Engineer: The target is the ABC-F family ATP-binding cassette domain-containing protein from Arachidicoccus ginsenosidivorans: MDPHGSYKWQKRATVGELLTTTNRIFELDQDYQIIQNQLSVRQQVDLYKHPSMLSHEVGILLTRFLFTPDDWDKPCATLSGGERMRLALCCLSLQKEAIDILILDEPTNNLDLENLIILTEVIADYKGTILVCSHDSLFLQQIGIDKALLIGEGGKLTPF

The starting minibinder is: MEWEEFFERAERIVARIFSTGNNLRPTLRRYLKVDEDGRALLAIRLRVTNLDTGDTEEAVRTFELDGPATEEHLKAVARLAFYLKRILRRRAAQ

In silico complex, binder last:
């Protein structure tokens, strides 16, 4: 982390600030808010793909994330929570080299086997900084998280 | 699911996890054990070899056979595979 960082990140229910020198931040929250409900699955991926990526390559990618051709034209509003997660991870996979900070908000909560595998595979190739809020200690060990903070009374952060 | 189906699915999960990058070859084996209380256990041994360096790691996870296999058992296999993959990838990068 650049010690001269200055980027203010603030959630409505959270106190404190994140100071950083970058605006290249990707957040996976529990609602997957990066997904635009009015877009189709294919249109959502098109927002994140490189312009040179060919149509058949998009199809291969969507299939890898378990979206069949019948799914590609579905509105994102109709997706289950698990499907929204997979689509968000697909978008992340297209942007990994463009991201300096990845923020994960309870990423393994209610996670089925398939999404656990996909999440872990996508994160394993990411080389930047990860900020994660999680109660899943096995997952934290699995991805190599080396510092933990306890949020105490009044939102005070203490090491543990 | 039946424990035979569990092992077949575990093999596919492991193959999938190691199908990408880093030239790592997994070998998954199973065997039966009995614990000190007389309970039947299924032991899963995952061995992973880095084909570039010859470096090898292995780990064992045991499961009680007192009921059907579940998705949580398959998740345990996936986590074991990712753990060994991470160890060998980090060692190779040194």
């Amino acid at each position: 982390m650049d010690p001269h960082g200055s980027y203010k990140w603030q959630k409505r229910a959270t106190v404190g600030e994140l100071l950083t020198t970058t605006n290249r931040i990707f957040e996976l929250d529990q609602d997957y808010q990066i997904i635009q409900n009015q877009l189709s699955v294919r249109q959502q991926v098109d927002l994140y793909k490189h312009p040179s990526m060919l149509s058949h390559e998009v199809g291969i990618l969507l299939t890898r994330f378990l979206f069949t051709p019948d799914d590609w034209d579905k509105p994102c509003a109709t997706l289950s929570g698990g499907e929204r997660m997979r689509l968000a991870l697909c978008c992340l996979s297209l942007q990994k080299e463009a991201i300096d900070i990845l923020i994960l908000d309870e990423p393994t909560n209610n996670l089925d086997l398939e999404n656990l595998i996909i999440l872990t595979e996508v994160i394993a190739d990411y080389k930047g900084t990860i900020l994660v809020c999680s109660h899943d200690s096995l997952f934290l060990q699995q991805i190599g998280i080396d510092k933990a903070l306890l949020i105490g009374e009044g939102g005070k952060l203490t090491p543990f | 699911m039946e424990w035979e189906e569990f092992f077949e699915r575990a093999e596919r999960i492991v193959a999938r996890i190691f199908s990408t990058g880093n030239n790592l070859r997994p070998t998954l084996r199973r065997y039966l054990k009995v614990d000190e209380d007389g309970r039947a256990l299924l032991a899963i041994r995952l061995r992973v070899t880095n084909l570039d360096t010859g470096d090898t790691e292995e780990a064992v996870r045991t499961f009680e056979l007192d009921g059907p296999a579940t998705e949580e058992h398959l998740k345990a296999v996936a986590r074991l595979a990712f753990y060994l993959k991470r160890i060998l990838r980090r060692r190779a990068a040194q």

Analyst: All structures and binding effects here are computed rather than measured.

Engineer: Would one anticipate a drop in predicted binding with glutamate in place of the binder's Arg16 and Phe82, and aspartate in place of Glu71?

Analyst: Yes, weaker binding is predicted. Arg16 pairs with target Glu114 and Glu121, while Phe82 lies against target Ile117, Thr120, Glu121 and Gln142. The mutant has no reliable placement, but the acidic surface plausibly repels the new glutamates.

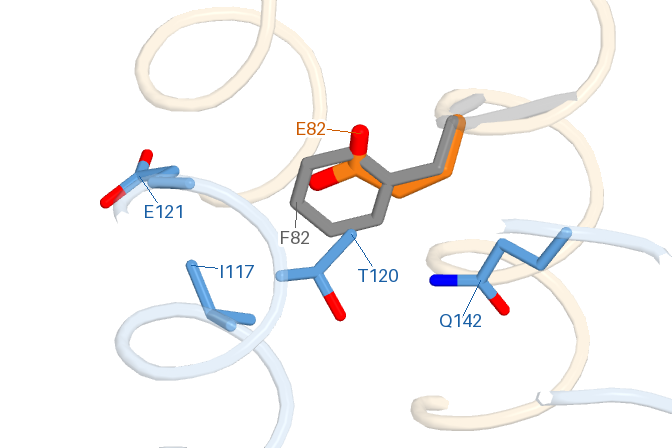
Glutamate (orange) in place of Phe82 (gray), overlaid on the parent's pose, with target Ile117 and Glu121 (blue). Only one of the repeated predictions is pictured each time, with dashes for its possible hydrogen bonds; some don't hold up in repeat predictions, and the text doesn't count them.

Engineer: Is a mutant with lysine in place of Glu71, tryptophan for Lys75, threonine for Ala78 and leucine for Arg79 going to bind worse?

Analyst: Yes, far worse, by prediction. In the parent, Lys75 hydrogen-bonds to the target's Leu111 backbone and Arg79 pairs with target Asp136. Losing both positive charges may matter, though the new contacts are uncertain.

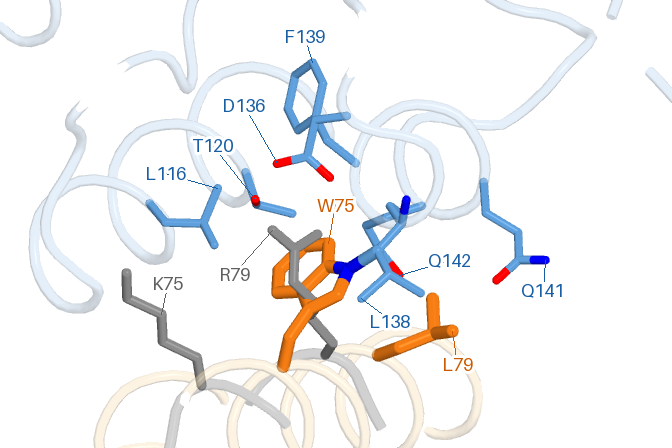
Tryptophan and leucine in place of Lys75 and Arg79, near target Asp136 and Leu138.

Engineer: Is binding preserved, improved or reduced with serine in place of Arg16, alanine for Arg30 and valine for Arg89?

Analyst: Predicted binding is greatly reduced. No dependable pose emerges, but serine and valine cannot keep the salt bridges to target Glu114, Glu121 and Asp125. Arg30 has no lasting contact to lose.

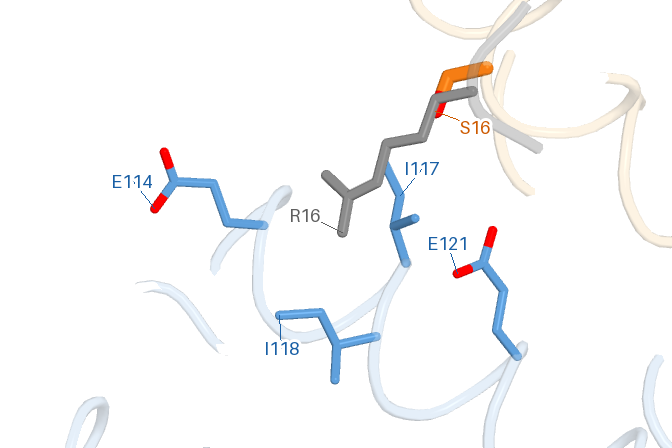
Serine in place of Arg16, near target Glu114 and Glu121.

Engineer: Tell me if tryptophan in place of Arg16, glutamate for Lys75 and phenylalanine for Arg86 compromise binding.

Analyst: Yes, predicted binding is compromised. The arrangement is unclear, but three positive interface residues disappear, and Glu75 may be repelled by target Asp112, which Lys75 touches.

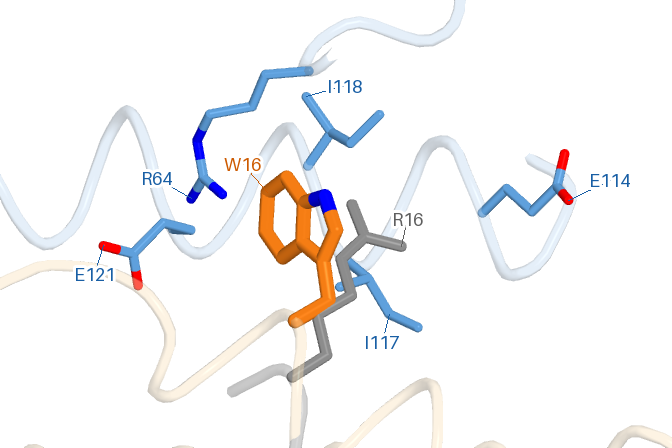
Tryptophan in place of Arg16, near target Arg64 and Glu121.

Engineer: Is weaker binding expected with tryptophan in place of Ile17 and lysine for Arg79?

Analyst: Yes, much weaker binding is expected. Ile17 only grazes target Ile117 and Glu121. Tryptophan might crowd them, or lysine might reach target Asp136 poorly; without a trustworthy pose, the cause stays open.

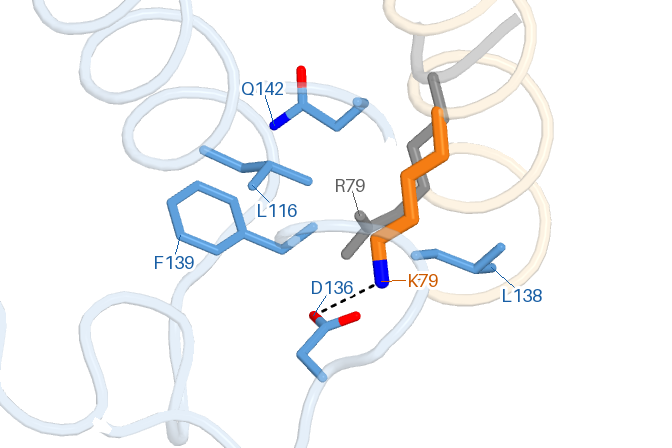
Lysine in place of Arg79, near target Asp136 and Leu138.

Engineer: Is a mutant with arginine in place of Lys75 and alanine for Arg79 going to bind worse?

Analyst: No, it is predicted to bind far better, and becomes the parent. Arg75 gives up lysine's backbone hydrogen bond but takes over the salt bridge to target Asp136, lying along target Leu113, Leu116 and Leu138. Ala79 still touches that last leucine and may leave room for Arg75. Elsewhere, Arg16 shifts from target Glu114 toward target Arg64.

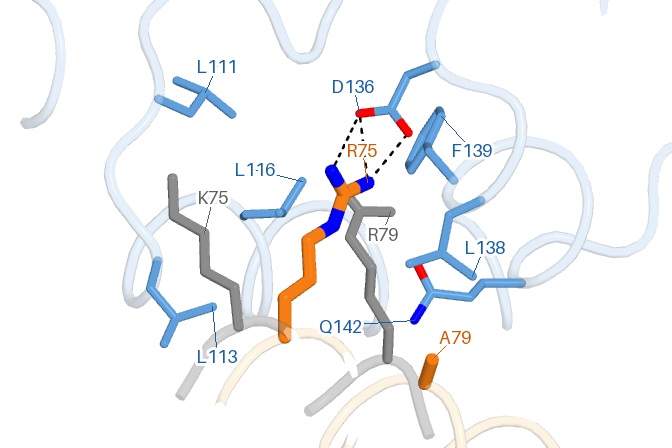
Arginine and alanine in place of Lys75 and Arg79, near target Leu116, Asp136 and Leu138.

Engineer: Is binding preserved, improved or reduced with phenylalanine in place of Ile13, tyrosine for Ala78, glycine for Ala79 and valine for Arg89?

Analyst: Sharply reduced, in the prediction. Phe13 and Tyr78 touch more of the target, but Gly79 loses target Leu138 and Val89 loses target Asp125. Glycine may also loosen the binder's second helix.

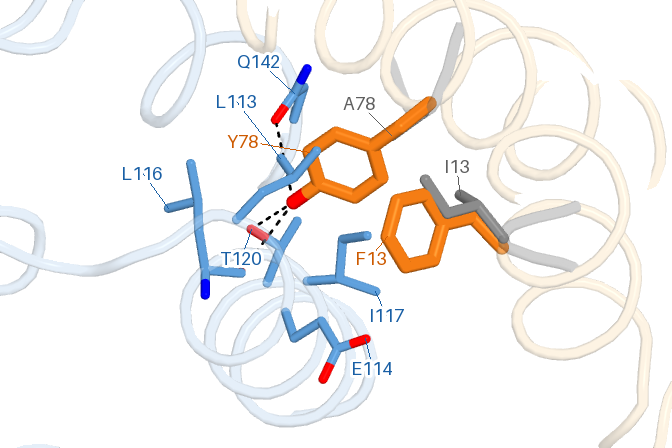
Tyrosine and phenylalanine in place of Ala78 and Ile13, near target Leu113 and Ile117.

Engineer: Tell me if phenylalanine in place of Ile13, tyrosine for Arg16, glycine for Ser19 and glutamate for Thr62 compromise binding.

Analyst: They don't; they strengthen predicted binding, and all carry forward. On the first helix, Phe13 reaches target Leu113 and Glu114 as well as Ile117. Tyr16 forfeits the salt bridge to target Glu121 but still rests against target Arg64, Ile118 and Glu121, perhaps relieving repulsion between the two arginines. Gly19 loses a hydrogen bond to target Arg64, Glu62 makes no stable contact, and the binder's Lys85 now pairs with target Glu121. No single replacement can take the credit.

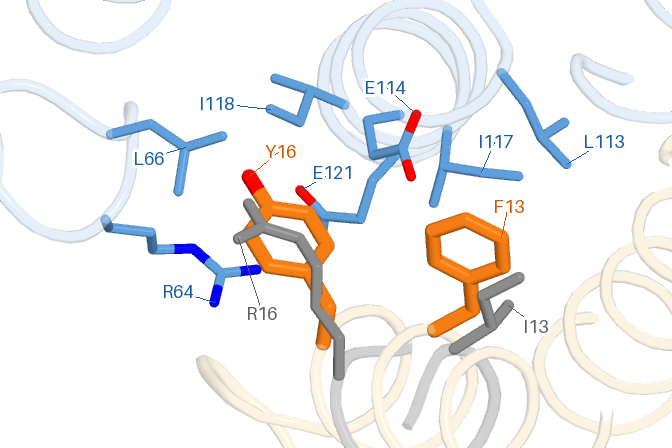
Tyrosine and phenylalanine in place of Arg16 and Ile13, near target Arg64, Leu113 and Ile117.

Engineer: Would one anticipate a drop in predicted binding with glycine in place of Arg9, serine for Tyr16 and arginine for Val77?

Analyst: Yes, far weaker binding is predicted. Arg9's bridge to target Glu114 and Tyr16's ring both go, plausibly costly losses. Val77 lies outside the interface, and the mutant's contacts are unresolved.

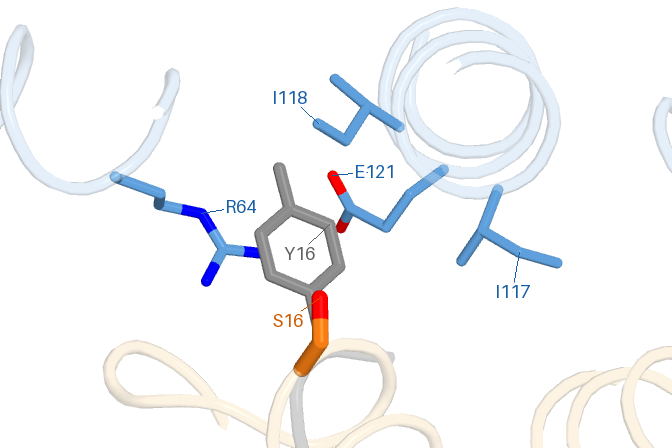
Serine in place of Tyr16, overlaid on the parent's pose, near target Arg64 and Ile118.

Engineer: Is a mutant with valine in place of Gly19 and Leu74, leucine for Glu71 and lysine for Arg86 going to bind worse?

Analyst: Yes, far worse, as modelled. Lys86 loses arginine's hydrogen bond to the target's Gln141 backbone. Leu71 and Val74 still meet target Leu113, and Val19 loses only a glancing touch, so the contacts explain little of so large a drop.

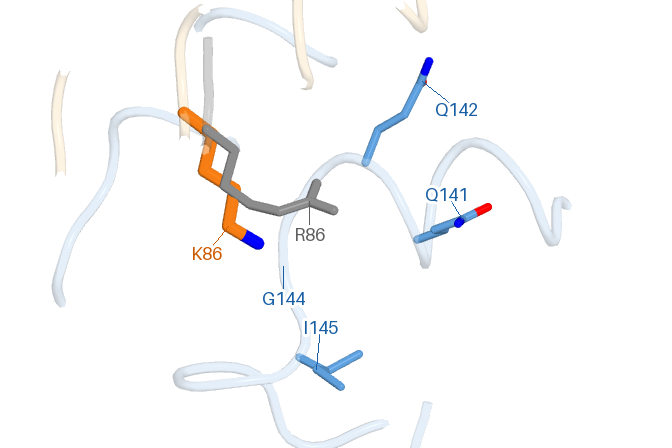
Lysine in place of Arg86, near target Gln141 and Gly144.

Engineer: Is binding preserved, improved or reduced with phenylalanine in place of Tyr16, tyrosine for Arg75, asparagine for Ala79 and valine for Phe82?

Analyst: Computed binding is greatly reduced. The pose is uncertain, but Tyr75 cannot form a salt bridge with target Asp136, and Val82 probably covers less surface than the ring it replaces.

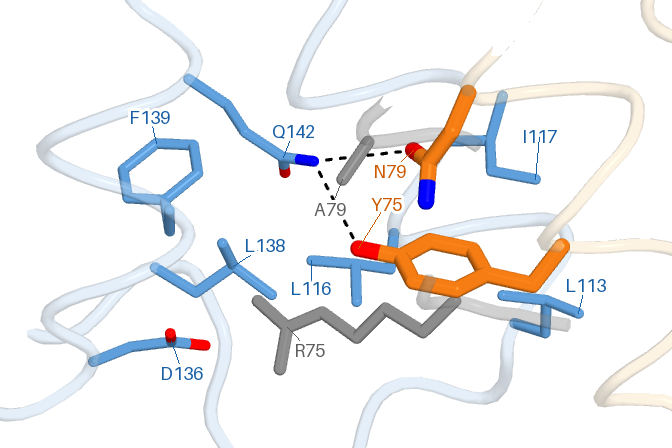
Tyrosine and asparagine in place of Arg75 and Ala79, near target Asp136 and Leu138.

Engineer: Tell me if glutamate in place of Tyr16 and threonine for Arg75 compromise binding.

Analyst: Yes, predicted binding suffers badly. With no settled pose, I can only infer that Glu16 repels target Glu121 and that short, neutral Thr75 leaves target Asp136 unpaired.

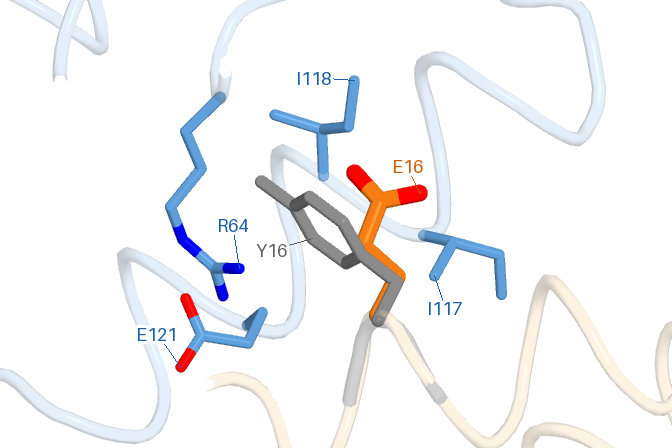
Glutamate in place of Tyr16, overlaid on the parent's pose, near target Arg64 and Glu121.

Engineer: Is weaker binding expected with lysine in place of Arg9, serine for Leu74 and arginine for Ala79?

Analyst: Yes, much weaker binding is expected. Serine probably sacrifices Leu74's hydrophobic contact with target Leu113, and the restored Arg79 may crowd Arg75, though the mutant cannot be placed reliably.

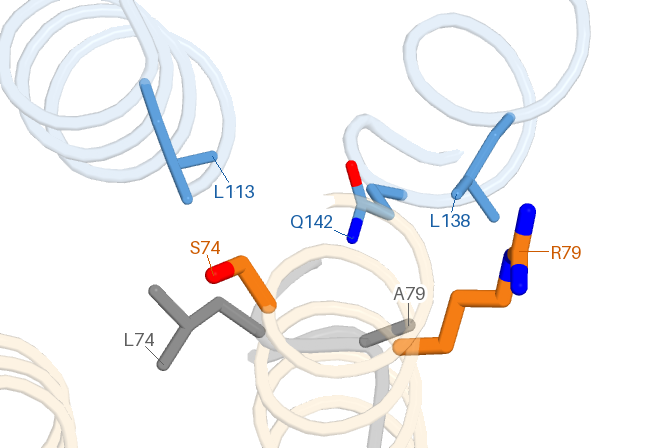
Arginine and serine in place of Ala79 and Leu74, overlaid on the parent's pose, near target Leu113 and Leu138.

Engineer: Is a mutant with arginine in place of Trp3 and Leu32, and aspartate for Glu57, going to bind worse?

Analyst: No, better, by prediction, and it becomes the parent. None of these positions touches the target consistently before or after, so the contacts don't explain the gain.

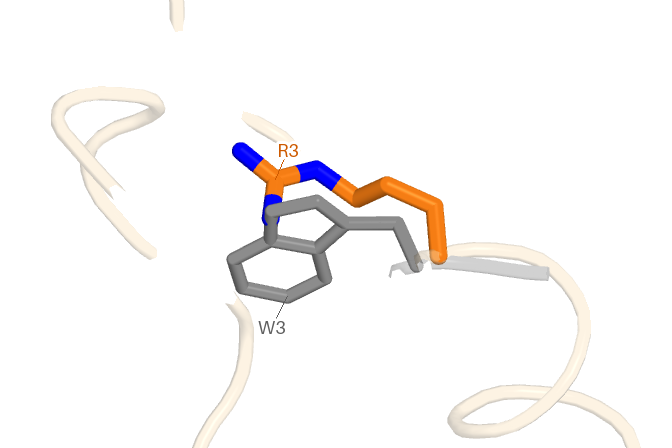
Arginine in place of Trp3, with no target residue nearby.

Engineer: Is binding preserved, improved or reduced with valine in place of Arg9, leucine for Phe13, phenylalanine for Tyr16 and aspartate for Arg89?

Analyst: Predicted binding falls steeply. The arginines pairing with target Glu114 and Asp125 are gone, and Asp89 may repel the latter. No clear pose shows what Leu13 and Phe16 contribute.

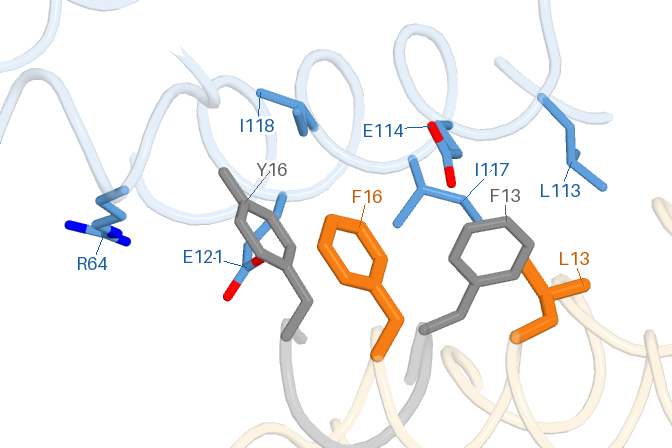
Phenylalanine and leucine in place of Tyr16 and Phe13, near target Arg64 and Ile117.

Engineer: Tell me if lysine in place of Arg75 and glutamine for Arg86 compromise binding.

Analyst: Yes, modelled binding is compromised. Lys75 still touches target Leu113 and Leu138 but loses target Leu116 and the Asp136 bridge, suggesting that charge alone is insufficient. Gln86 also drops the hydrogen bond to target Gln141.

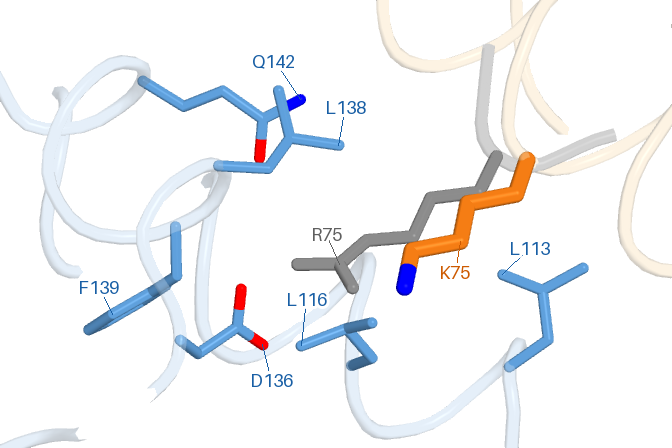
Lysine in place of Arg75, near target Leu116 and Asp136.

Engineer: Which design comes out best?

Analyst: The parent that adds Arg3, Arg32 and Asp57 to Phe13, Tyr16, Gly19, Glu62, Arg75 and Ala79. It is predicted to bind far better than the start: MEREEFFERAERFVAYIFGTGNNLRPTLRRYRKVDEDGRALLAIRLRVTNLDTGDTDEAVREFELDGPATEEHLRAVAALAFYLKRILRRRAAQ

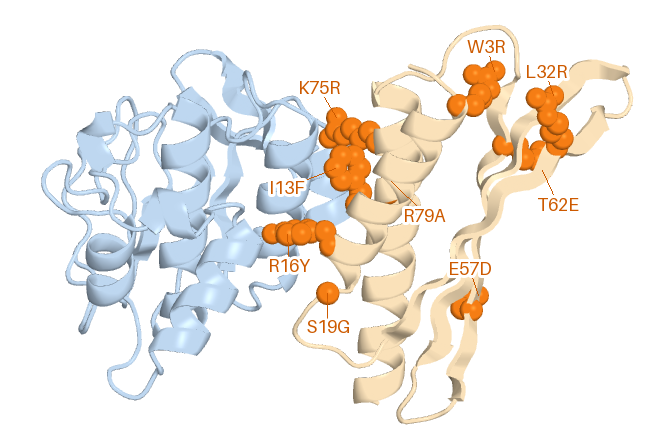
The final complex, with the target pale blue, the binder pale orange and changed side chains as orange spheres.

Engineer: What does this target want from a binder?

Analyst: The predictions favor aromatic residues at binder positions 13, 16 and 82, plus Leu74, covering target Leu113, Ile117, Ile118 and Arg64. They favor arginine at 75, reaching target Asp136, with a small alanine at 79. Around that core, Arg9, Lys85 and Arg89 meet target Glu114, Glu121 and Asp125, and Arg86 hydrogen-bonds to the target backbone. They disfavor acidic or small residues at 16 and 82, and stripping those positive charges. Because the replacements come in groups, each single-position preference remains an inference.